A tryptophan on one of the target's helices was the most distinctive residue of this site, sitting among aliphatic side chains near a proline-rich loop. The target was a thioredoxin from Myxococcia, possibly a single domain of it, and the starting design was a 77-residue minibinder.

Target sequence: MTTDVKCIKCGEEKPGLAAPPFRPGTKLAPLGAEIQQKICAGCYKDWIAMSVKLVNELRLDTTDPRGQELWLKQMKIFLNLDESSDPWARHLDKRVVVETADGRSITATLIGADDHRLTFSDFDGPVPAGFEVGGNKGAGSLARDAIKTVEPAA

Starting binder: GVLRRMIFDLKKGDKLIVEILEDDDGKLEFKMRYPRGDIPYEPAAKIPFDDDLTEDELFEKAKSIGKKMVPLMAMYQ

Computed backbone of the complex, before any changes:
């Protein structure tokens, strides 16, 4: 039997996780307790689905500590647990309009953000020129210095 | 039903289980679970895959994803 939480991701009062997602006594146990207290089970399930997409489409190197740290950062951003100073990462998991430095406007879903690149999926057509192609879902990443703006789509 | 199952060993006897299932409409599903004793895993949402993939191709993709998820799921331990 799970206790309802006021979910900071979706804003609704829904059942939380039955157990913290990280084992007690690990380095991440405090984060696990925070997730159990603040995130509904549905939104955590949505994060698990997003994380599988990230692994598949970004070709994330999960054996590298940077890859693991990026994955954890993406979890916190996705779940509204991290007040990032990165103005574009706040749009993670949202449709956005990207203005590129070369003057193109491209609509896609922002699915990843690290210090060097943003990653997008669900382009209105094929992955545009200049994007580094990801997995089979038509994901593509672009270096931050090739991006002028990222704004929510209407 | 479950058409294929892959089991990845973690430490402390834990497992990461990746399954390919067929739903009631005949559509293939990719699901991942991480059981801890009798606690049900949180199922991964259905992961879209290229409709042109054969079952064998989806199996190889699911295997690759499972291998990549092992270090991430070990952080849960």
């Amino acid at each position: 039997m799970t206790t309802d939480v006021k979910c900071i991701k979706c804003g609704e009062e829904k059942p939380g996780l039955a157990a913290p997602p990280f084992r007690p006594g690990t380095k991440l146990a405090p984060l696990g307790a925070e997730i159990q207290q603040k995130i509904c089970a549905g939104c955590y399930k949505d994060w698990i689905a997003m994380s599988v997409k990230l692994v598949n489409e970004l070709r994330l190197d999960t054996t590298d500590p940077r890859g693991q740290e990026l994955w954890l950062k993406q979890m916190k951003i996705f779940l509204n647990l991290d007040e990032s100073s990165d103005p574009w990462a706040r749009h993670l998991d949202k449709r956005v309009v990207v203005e590129t430095a070369d003057g193109r406007s491209i609509t896609a879903t922002l699915i990843g953000a690290d210090d060097h690149r943003l990653t997008f999926s669900d382009f209105d057509g094929p992955v545009p020129a200049g994007f580094e192609v990801g997995g089979n879902k038509g994901a593509g990443s672009l270096a931050r210095d090739a991006i002028k703006t990222v704004e929510p789509a209407a | 039903g479950v058409l294929r199952r892959m089991i990845f060993d973690l430490k402390k006897g834990d497992k990461l289980i990746v399954e390919i299932l067929e739903d009631d409409d005949g559509k293939l599903e990719f699901k991942m679970r991480y059981p801890r004793g009798d606690i049900p895993y949180e199922p991964a949402a259905k992961i879209p895959f290229d409709d042109d993939l054969t079952e064998d191709e989806l199996f190889e993709k699911a295997k690759s994803i499972g291998k990549k998820m092992v270090p991430l799921m070990a952080m849960y331990q």

All structures and outcomes here were computed predictions, with no experimental check.

In the starting model, the binder's helix laid Leu72 and Met75 against that tryptophan, target Trp71. Along the same helix, Ile65 met target Asn56, Lys68 and Met69 met target Val55, and Tyr76 reached target Pro21 and Phe22. The binder's strands covered target Val52 with Phe30 and Ile47, while binder Asp14 and Arg36 both lay near target Arg23. Each candidate was built on the best design so far, the baseline, and compared with it. Substitutions always refer to the binder.

The Arg36→Ile candidate was predicted to bind about as well as the baseline. The loop arginine had rested against target Arg23, putting positive charges close together. Isoleucine removed that pairing and touched target Pro21, while binder Tyr34 and Ala45 picked up target Ile48 and binder Met73 reached target Trp71. These contacts brought no clear net benefit, and the substitution was not kept.

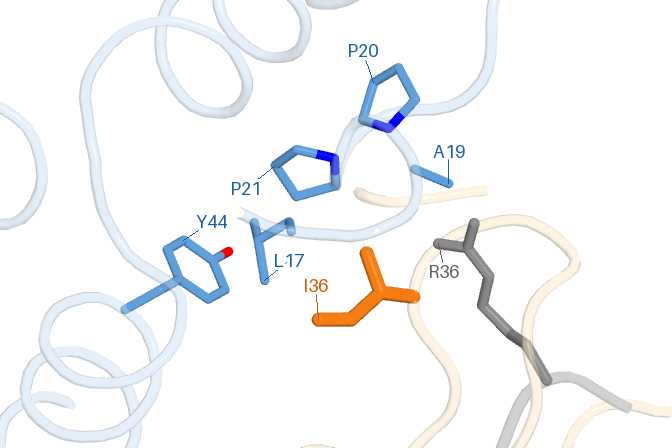
Arg36→Ile near target Leu17, Ala19, Pro20, Pro21 and Tyr44, with the old binder overlaid on the new pose, the old side chain gray, the new one orange and target residues blue. In every panel, a dashed line is a polar contact in that particular model; the text goes by what most predictions agree on, which may be fewer bonds.

Judged against the baseline, the Lys61→Asn + Leu72→Lys candidate had a far looser predicted hold. Binder Lys61 had only grazed target Asn56, but binder Leu72 had nestled among target Thr62, Gln68 and Trp71. No reliable pose emerged. Putting a charge into that packed spot was the likelier problem, although the substitutions were not tested separately.

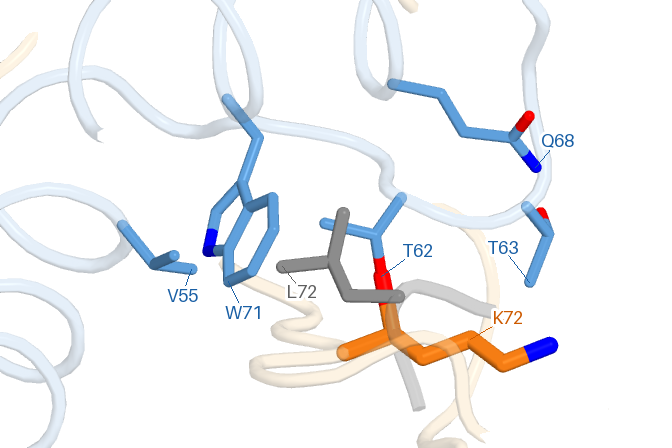
Leu72→Lys with target Val55, Thr62, Thr63, Gln68 and Trp71.

With Phe30→Arg swapped in, the design ended up a much weaker binder in the prediction. The phenylalanine had extended from a strand onto target Val52, and the candidate could not be placed with confidence. A valine side chain offers a charged group nothing to pair with, so this position probably needed nonpolar bulk.

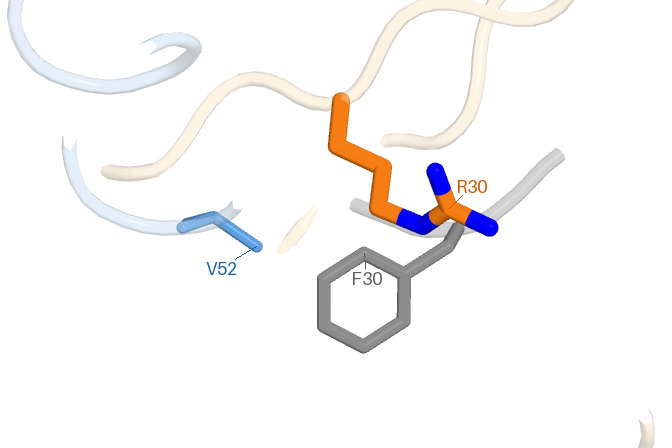
Phe30→Arg beside target Val52, with the candidate overlaid on the earlier pose.

Ile47→Leu + Ile65→Leu went down as reducing predicted affinity. Binder Ile47, on a strand, had touched target Val52, and Ile65, on the helix, had touched target Asn56. The new pose was uncertain. Leucine has the same size and much the same hydrophobicity as isoleucine but branches differently, which suggested that shape mattered at one or both positions.

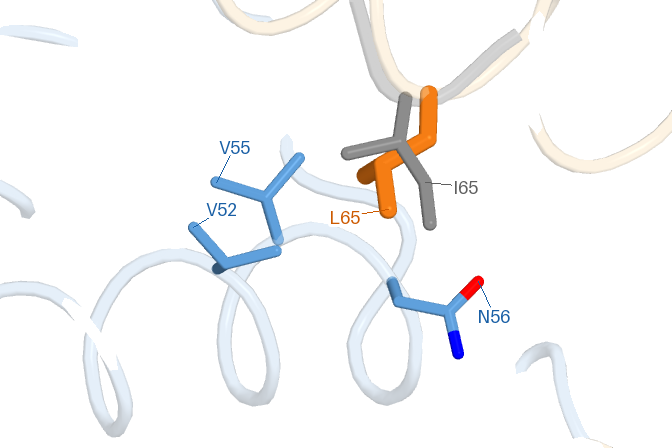
Ile65→Leu with target Val52, Val55 and Asn56.

Next came Met69→Val + Leu72→His, and computed affinity worsened sharply. These helix positions had covered target Val55 and the surface around target Trp71, respectively, and no dependable pose remained. Valine is shorter than methionine and less suited to a helix, while histidine is more polar than leucine. Either could have spoiled the fit.

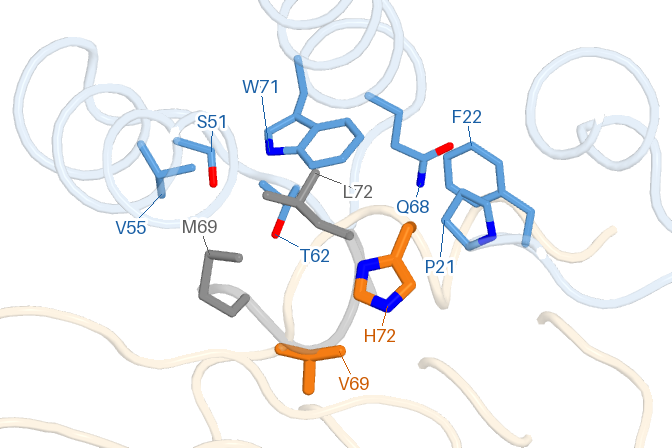
Met69→Val + Leu72→His with target Pro21, Phe22, Ser51, Val55, Thr62, Gln68 and Trp71.

The Arg36→Val candidate was expected to bind about as well as the baseline. Valine gave up the contact with target Arg23 and only brushed target Leu17 and Ala19. Elsewhere, binder Met32 gained target Val52 and binder Tyr34 gained target Ile48. As with isoleucine, removing the like-charge pairing seemed to buy little, and the starting design stayed the baseline.

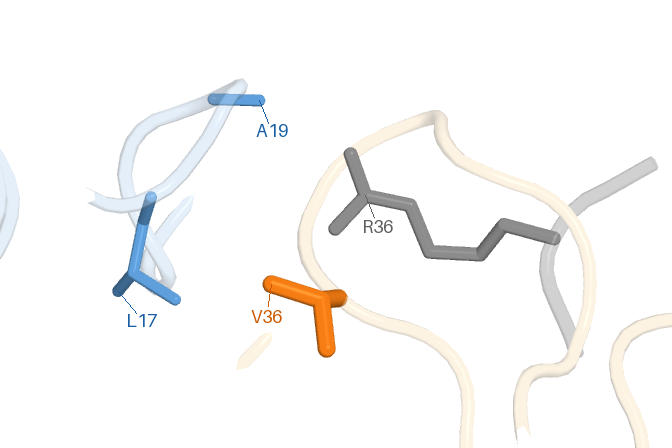
Arg36→Val near target Leu17 and Ala19, with the old binder overlaid on the new pose.

Compared with the baseline, Met75→His gave a looser modelled hold. The binder's methionine had lain against target Leu28, Gln68, Trp71 and Leu72, a mostly nonpolar patch. A rigid, polar ring plausibly suited that surface less well, though the pose was too uncertain to show where it went.

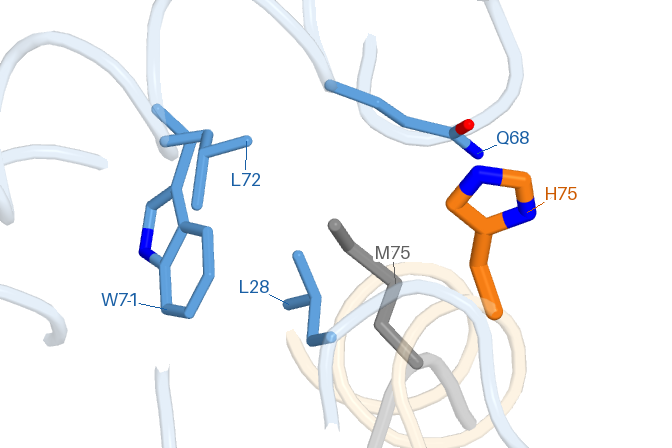
Met75→His with target Leu28, Gln68, Trp71 and Leu72.

Swapping in Lys68→Asn + Met69→Tyr left a far weaker predicted binder. Both original residues had leaned on target Val55, and Lys68 had also made a backbone hydrogen bond with target Thr62. With no trustworthy pose, the cause stayed open: asparagine may have lacked lysine's reach and helix preference, or tyrosine may have been too bulky.

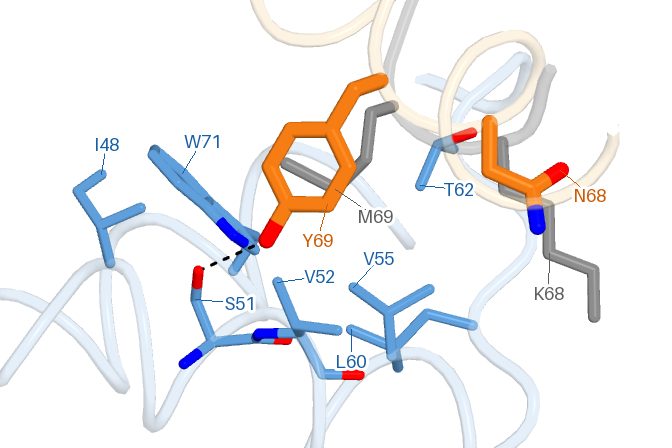
Lys68→Asn + Met69→Tyr with target Ile48, Ser51, Val52, Val55, Leu60, Thr62 and Trp71.

The computed verdict on Arg36→Glu + Leu72→Val was reduced affinity. Glutamate might have complemented target Arg23, but there was no reliable pose to support that. Since the earlier substitutions at binder position 36 had been neutral, suspicion fell on valine, perhaps too short to fill leucine's place against target Trp71. A cost from glutamate could not be excluded.

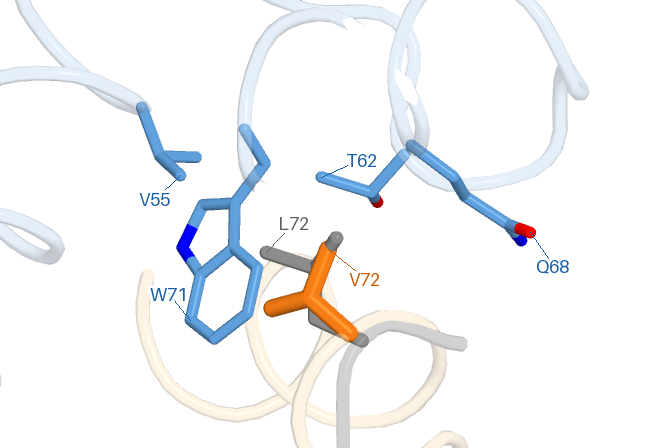
Leu72→Val with target Val55, Thr62, Gln68 and Trp71.

With Asp14→Ile + Ile65→Phe, predicted affinity fell steeply. The first substitution removed the acid that had formed a salt bridge with target Arg23, and the second put a large ring where isoleucine had met target Asn56. The binder's placement became doubtful, so lost charge pairing could not be told apart from crowding.

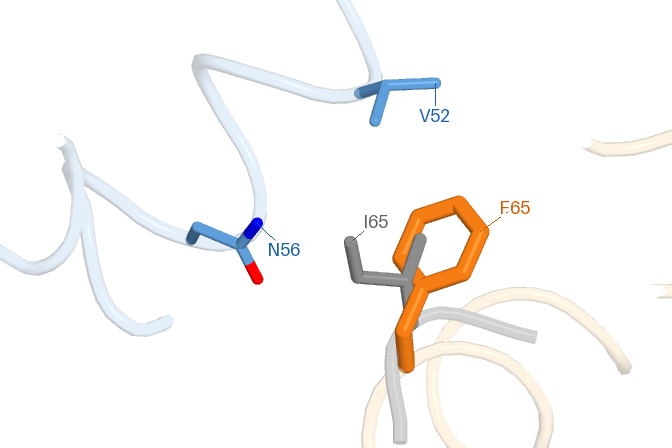
Ile65→Phe with target Val52 and Asn56.

The Ala44→Glu + Met75→Leu candidate was predicted to bind far better. Binder Ala44 had made no steady contact from its strand, whereas glutamate lightly touched target Lys45 and Ile48, bringing an acid near a base. Leucine kept methionine's contacts with target Gln68, Trp71 and Leu72 but let go of Leu28. Elsewhere, binder Met32 settled on target Val52, and binder Asp38 lay against target Arg23 and formed a salt bridge with it. Charge complementarity and a compact nonpolar fit could both have helped, and neither substitution was isolated. Both were carried forward as the new baseline.

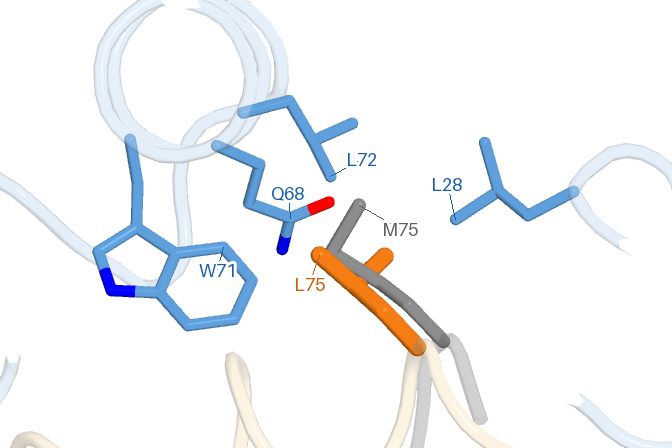
Met75→Leu with target Leu28, Gln68, Trp71 and Leu72.

Against that baseline, Arg36→Met + Tyr41→Asn had a much looser computed grip. Binder Tyr41 had spread over target Leu17, Ala18 and Ala19 and hydrogen-bonded to the Ala19 backbone, while asparagine made no lasting contact. Methionine touched target Arg23 but lacked the hydrogen bond that Arg36 made to the target Pro21 backbone in this baseline. Binder Asp38 also lost its packing and salt bridge with target Arg23, and binder Ile39 left target Ala19, suggesting that much of the binder's loop had loosened.

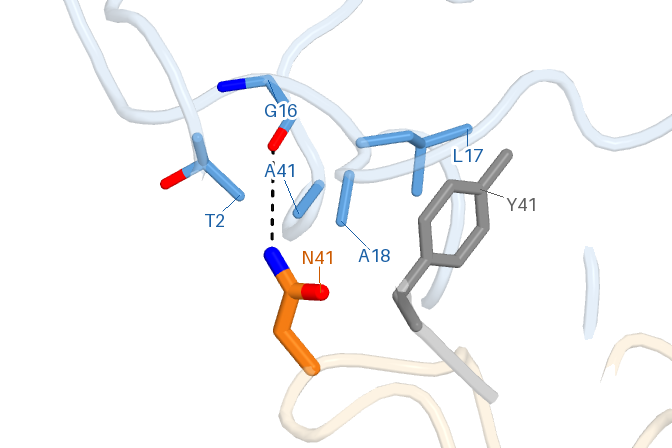
Tyr41→Asn with target Thr2, Gly16, Leu17, Ala18 and Ala41, the old binder overlaid on the new pose.

Putting in Met32→Gln + Met73→Arg made for a far weaker binder in the model. In the baseline, these methionines had rested on target Val52 and Trp71, respectively. No convincing pose was found. Each substitution offered a polar group to a hydrophobic partner, a plausible penalty at either site.

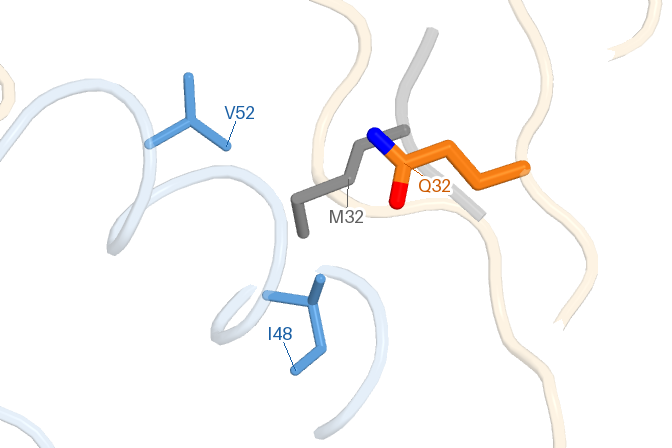
Met32→Gln near target Ile48 and Val52, with the candidate overlaid on the earlier pose.

Tyr41→Met + Asp50→Ser was classed as lowering predicted affinity. Methionine kept none of tyrosine's steady contacts with the target loop, while binder position 50 only skimmed target Lys137 before and after. Binder Pro43 and Ala45 gained target Ile48 and Val52, respectively, and binder Asp38 stopped packing against target Arg23. Taken with the asparagine result, this pointed to tyrosine's ring and hydrogen bond being worth more than hydrophobicity alone.

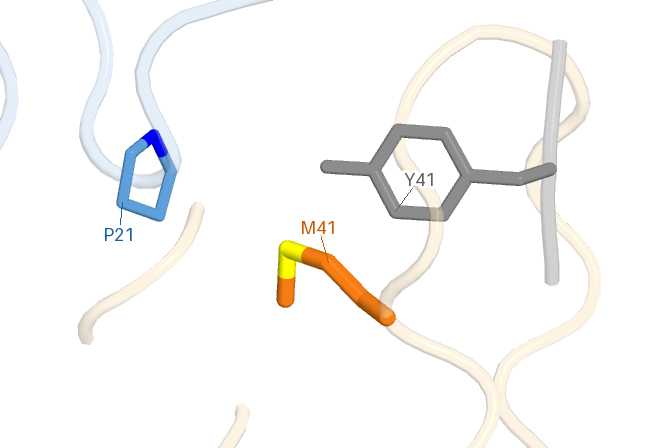
Tyr41→Met with target Pro21, the old binder overlaid on the new pose.

Asp38→Met + Met69→Ser followed, and expected affinity dropped a long way. Methionine could not reproduce the aspartate's salt bridge with target Arg23, and serine was probably too small and polar to cover target Val52 and Val55 as Met69 had. The pose was unresolved, and either loss could have dominated.

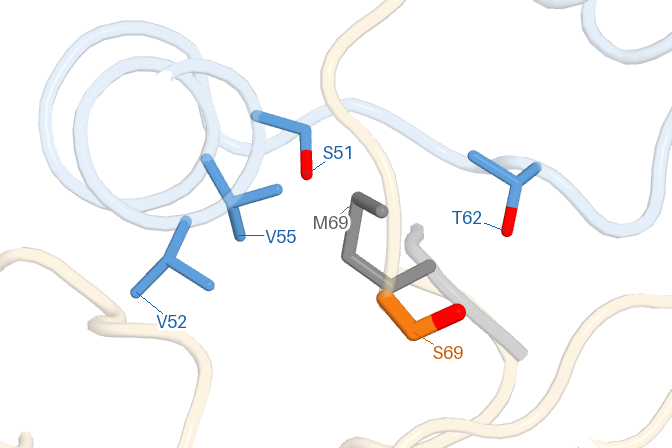
Met69→Ser with target Ser51, Val52, Val55 and Thr62.

The Asp52→Phe + Tyr76→His candidate was modelled as binding worse. Phenylalanine gave up the loop aspartate's salt bridge with target Lys137 and found no steady partner. Histidine retained tyrosine's contacts with target Pro21, Phe22, Tyr44 and Trp71, including the hydrogen bond to Tyr44, but lost the backbone-to-backbone bond with target Arg23. The pose shifted, costing binder Arg36 its bond to target Pro21. New packing on target Phe22, Ile48 and Val52 apparently did not make up the difference.

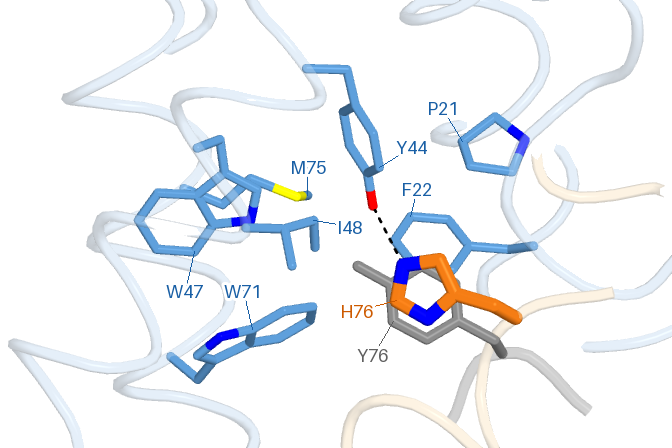
Tyr76→His with target Pro21, Phe22, Tyr44, Trp47, Ile48, Trp71 and Met75.

Judged against the baseline, Pro43→Ile had a firmer predicted hold. Proline had made no steady contact from this strand position, whereas isoleucine reached target Ile48. Neighbouring binder Glu44 now lay against target Lys45, and binder Asp38 lost its packing on target Arg23 but kept the salt bridge. Isoleucine probably helped by adding nonpolar contact, and perhaps by suiting a strand better than proline. The substitution was kept.

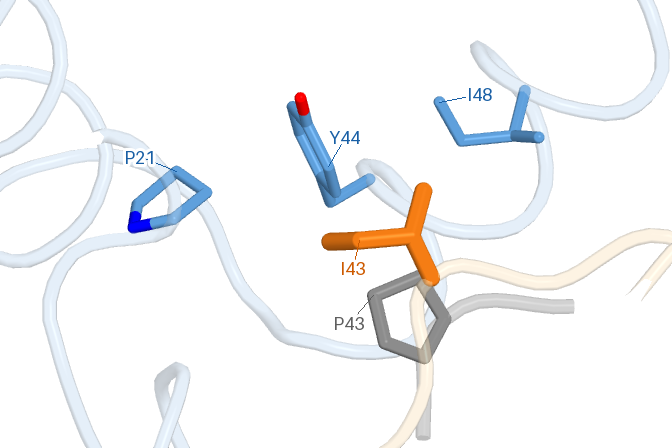
Pro43→Ile with target Pro21, Tyr44 and Ile48.

The best design overall carried Pro43→Ile + Ala44→Glu + Met75→Leu. It was predicted to bind far better than the start, with a confidently modelled interface.

Final binder: GVLRRMIFDLKKGDKLIVEILEDDDGKLEFKMRYPRGDIPYEIEAKIPFDDDLTEDELFEKAKSIGKKMVPLMALYQ

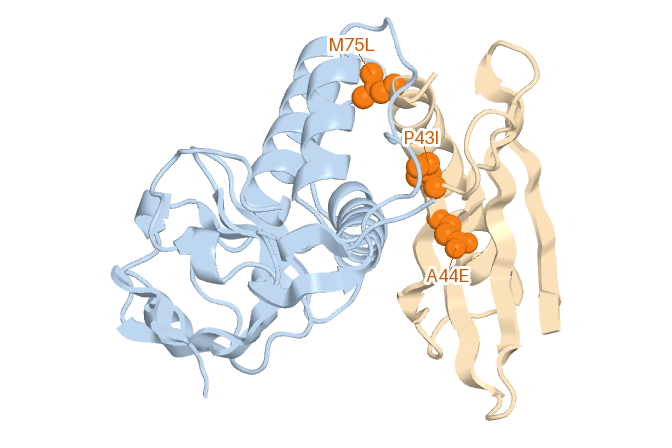
The whole final complex, with the target pale blue, the binder pale orange and side chains that differ from the start shown as orange spheres.

What the predictions favored was a well-fitted nonpolar face with polar partners at its edges. On the binder's helix, that meant leucines at 72 and 75 against target Trp71, Met69 over target Val52 and Val55, and Ile65 beside target Asn56. On the strands, it meant Phe30, Met32 and Ile47 around target Val52, and a branched hydrophobic residue at 43 against target Ile48, the only gain traced to a single substitution.

At the edges, the favored design had tyrosines at binder positions 41 and 76, each combining packing with hydrogen bonds, and acids at 38 and 44 forming salt bridges with target Arg23 and Lys45. Binder position 36 tolerated isoleucine or valine, at least in the starting design. The predictions argued against charged or polar side chains on the nonpolar face, against changes of size or branching at binder positions 47, 65, 69 and 72, and against replacing either of those tyrosines. Those warnings were firmest for arginine at 30 and histidine at 75, which were tested alone, while the rest came from paired substitutions.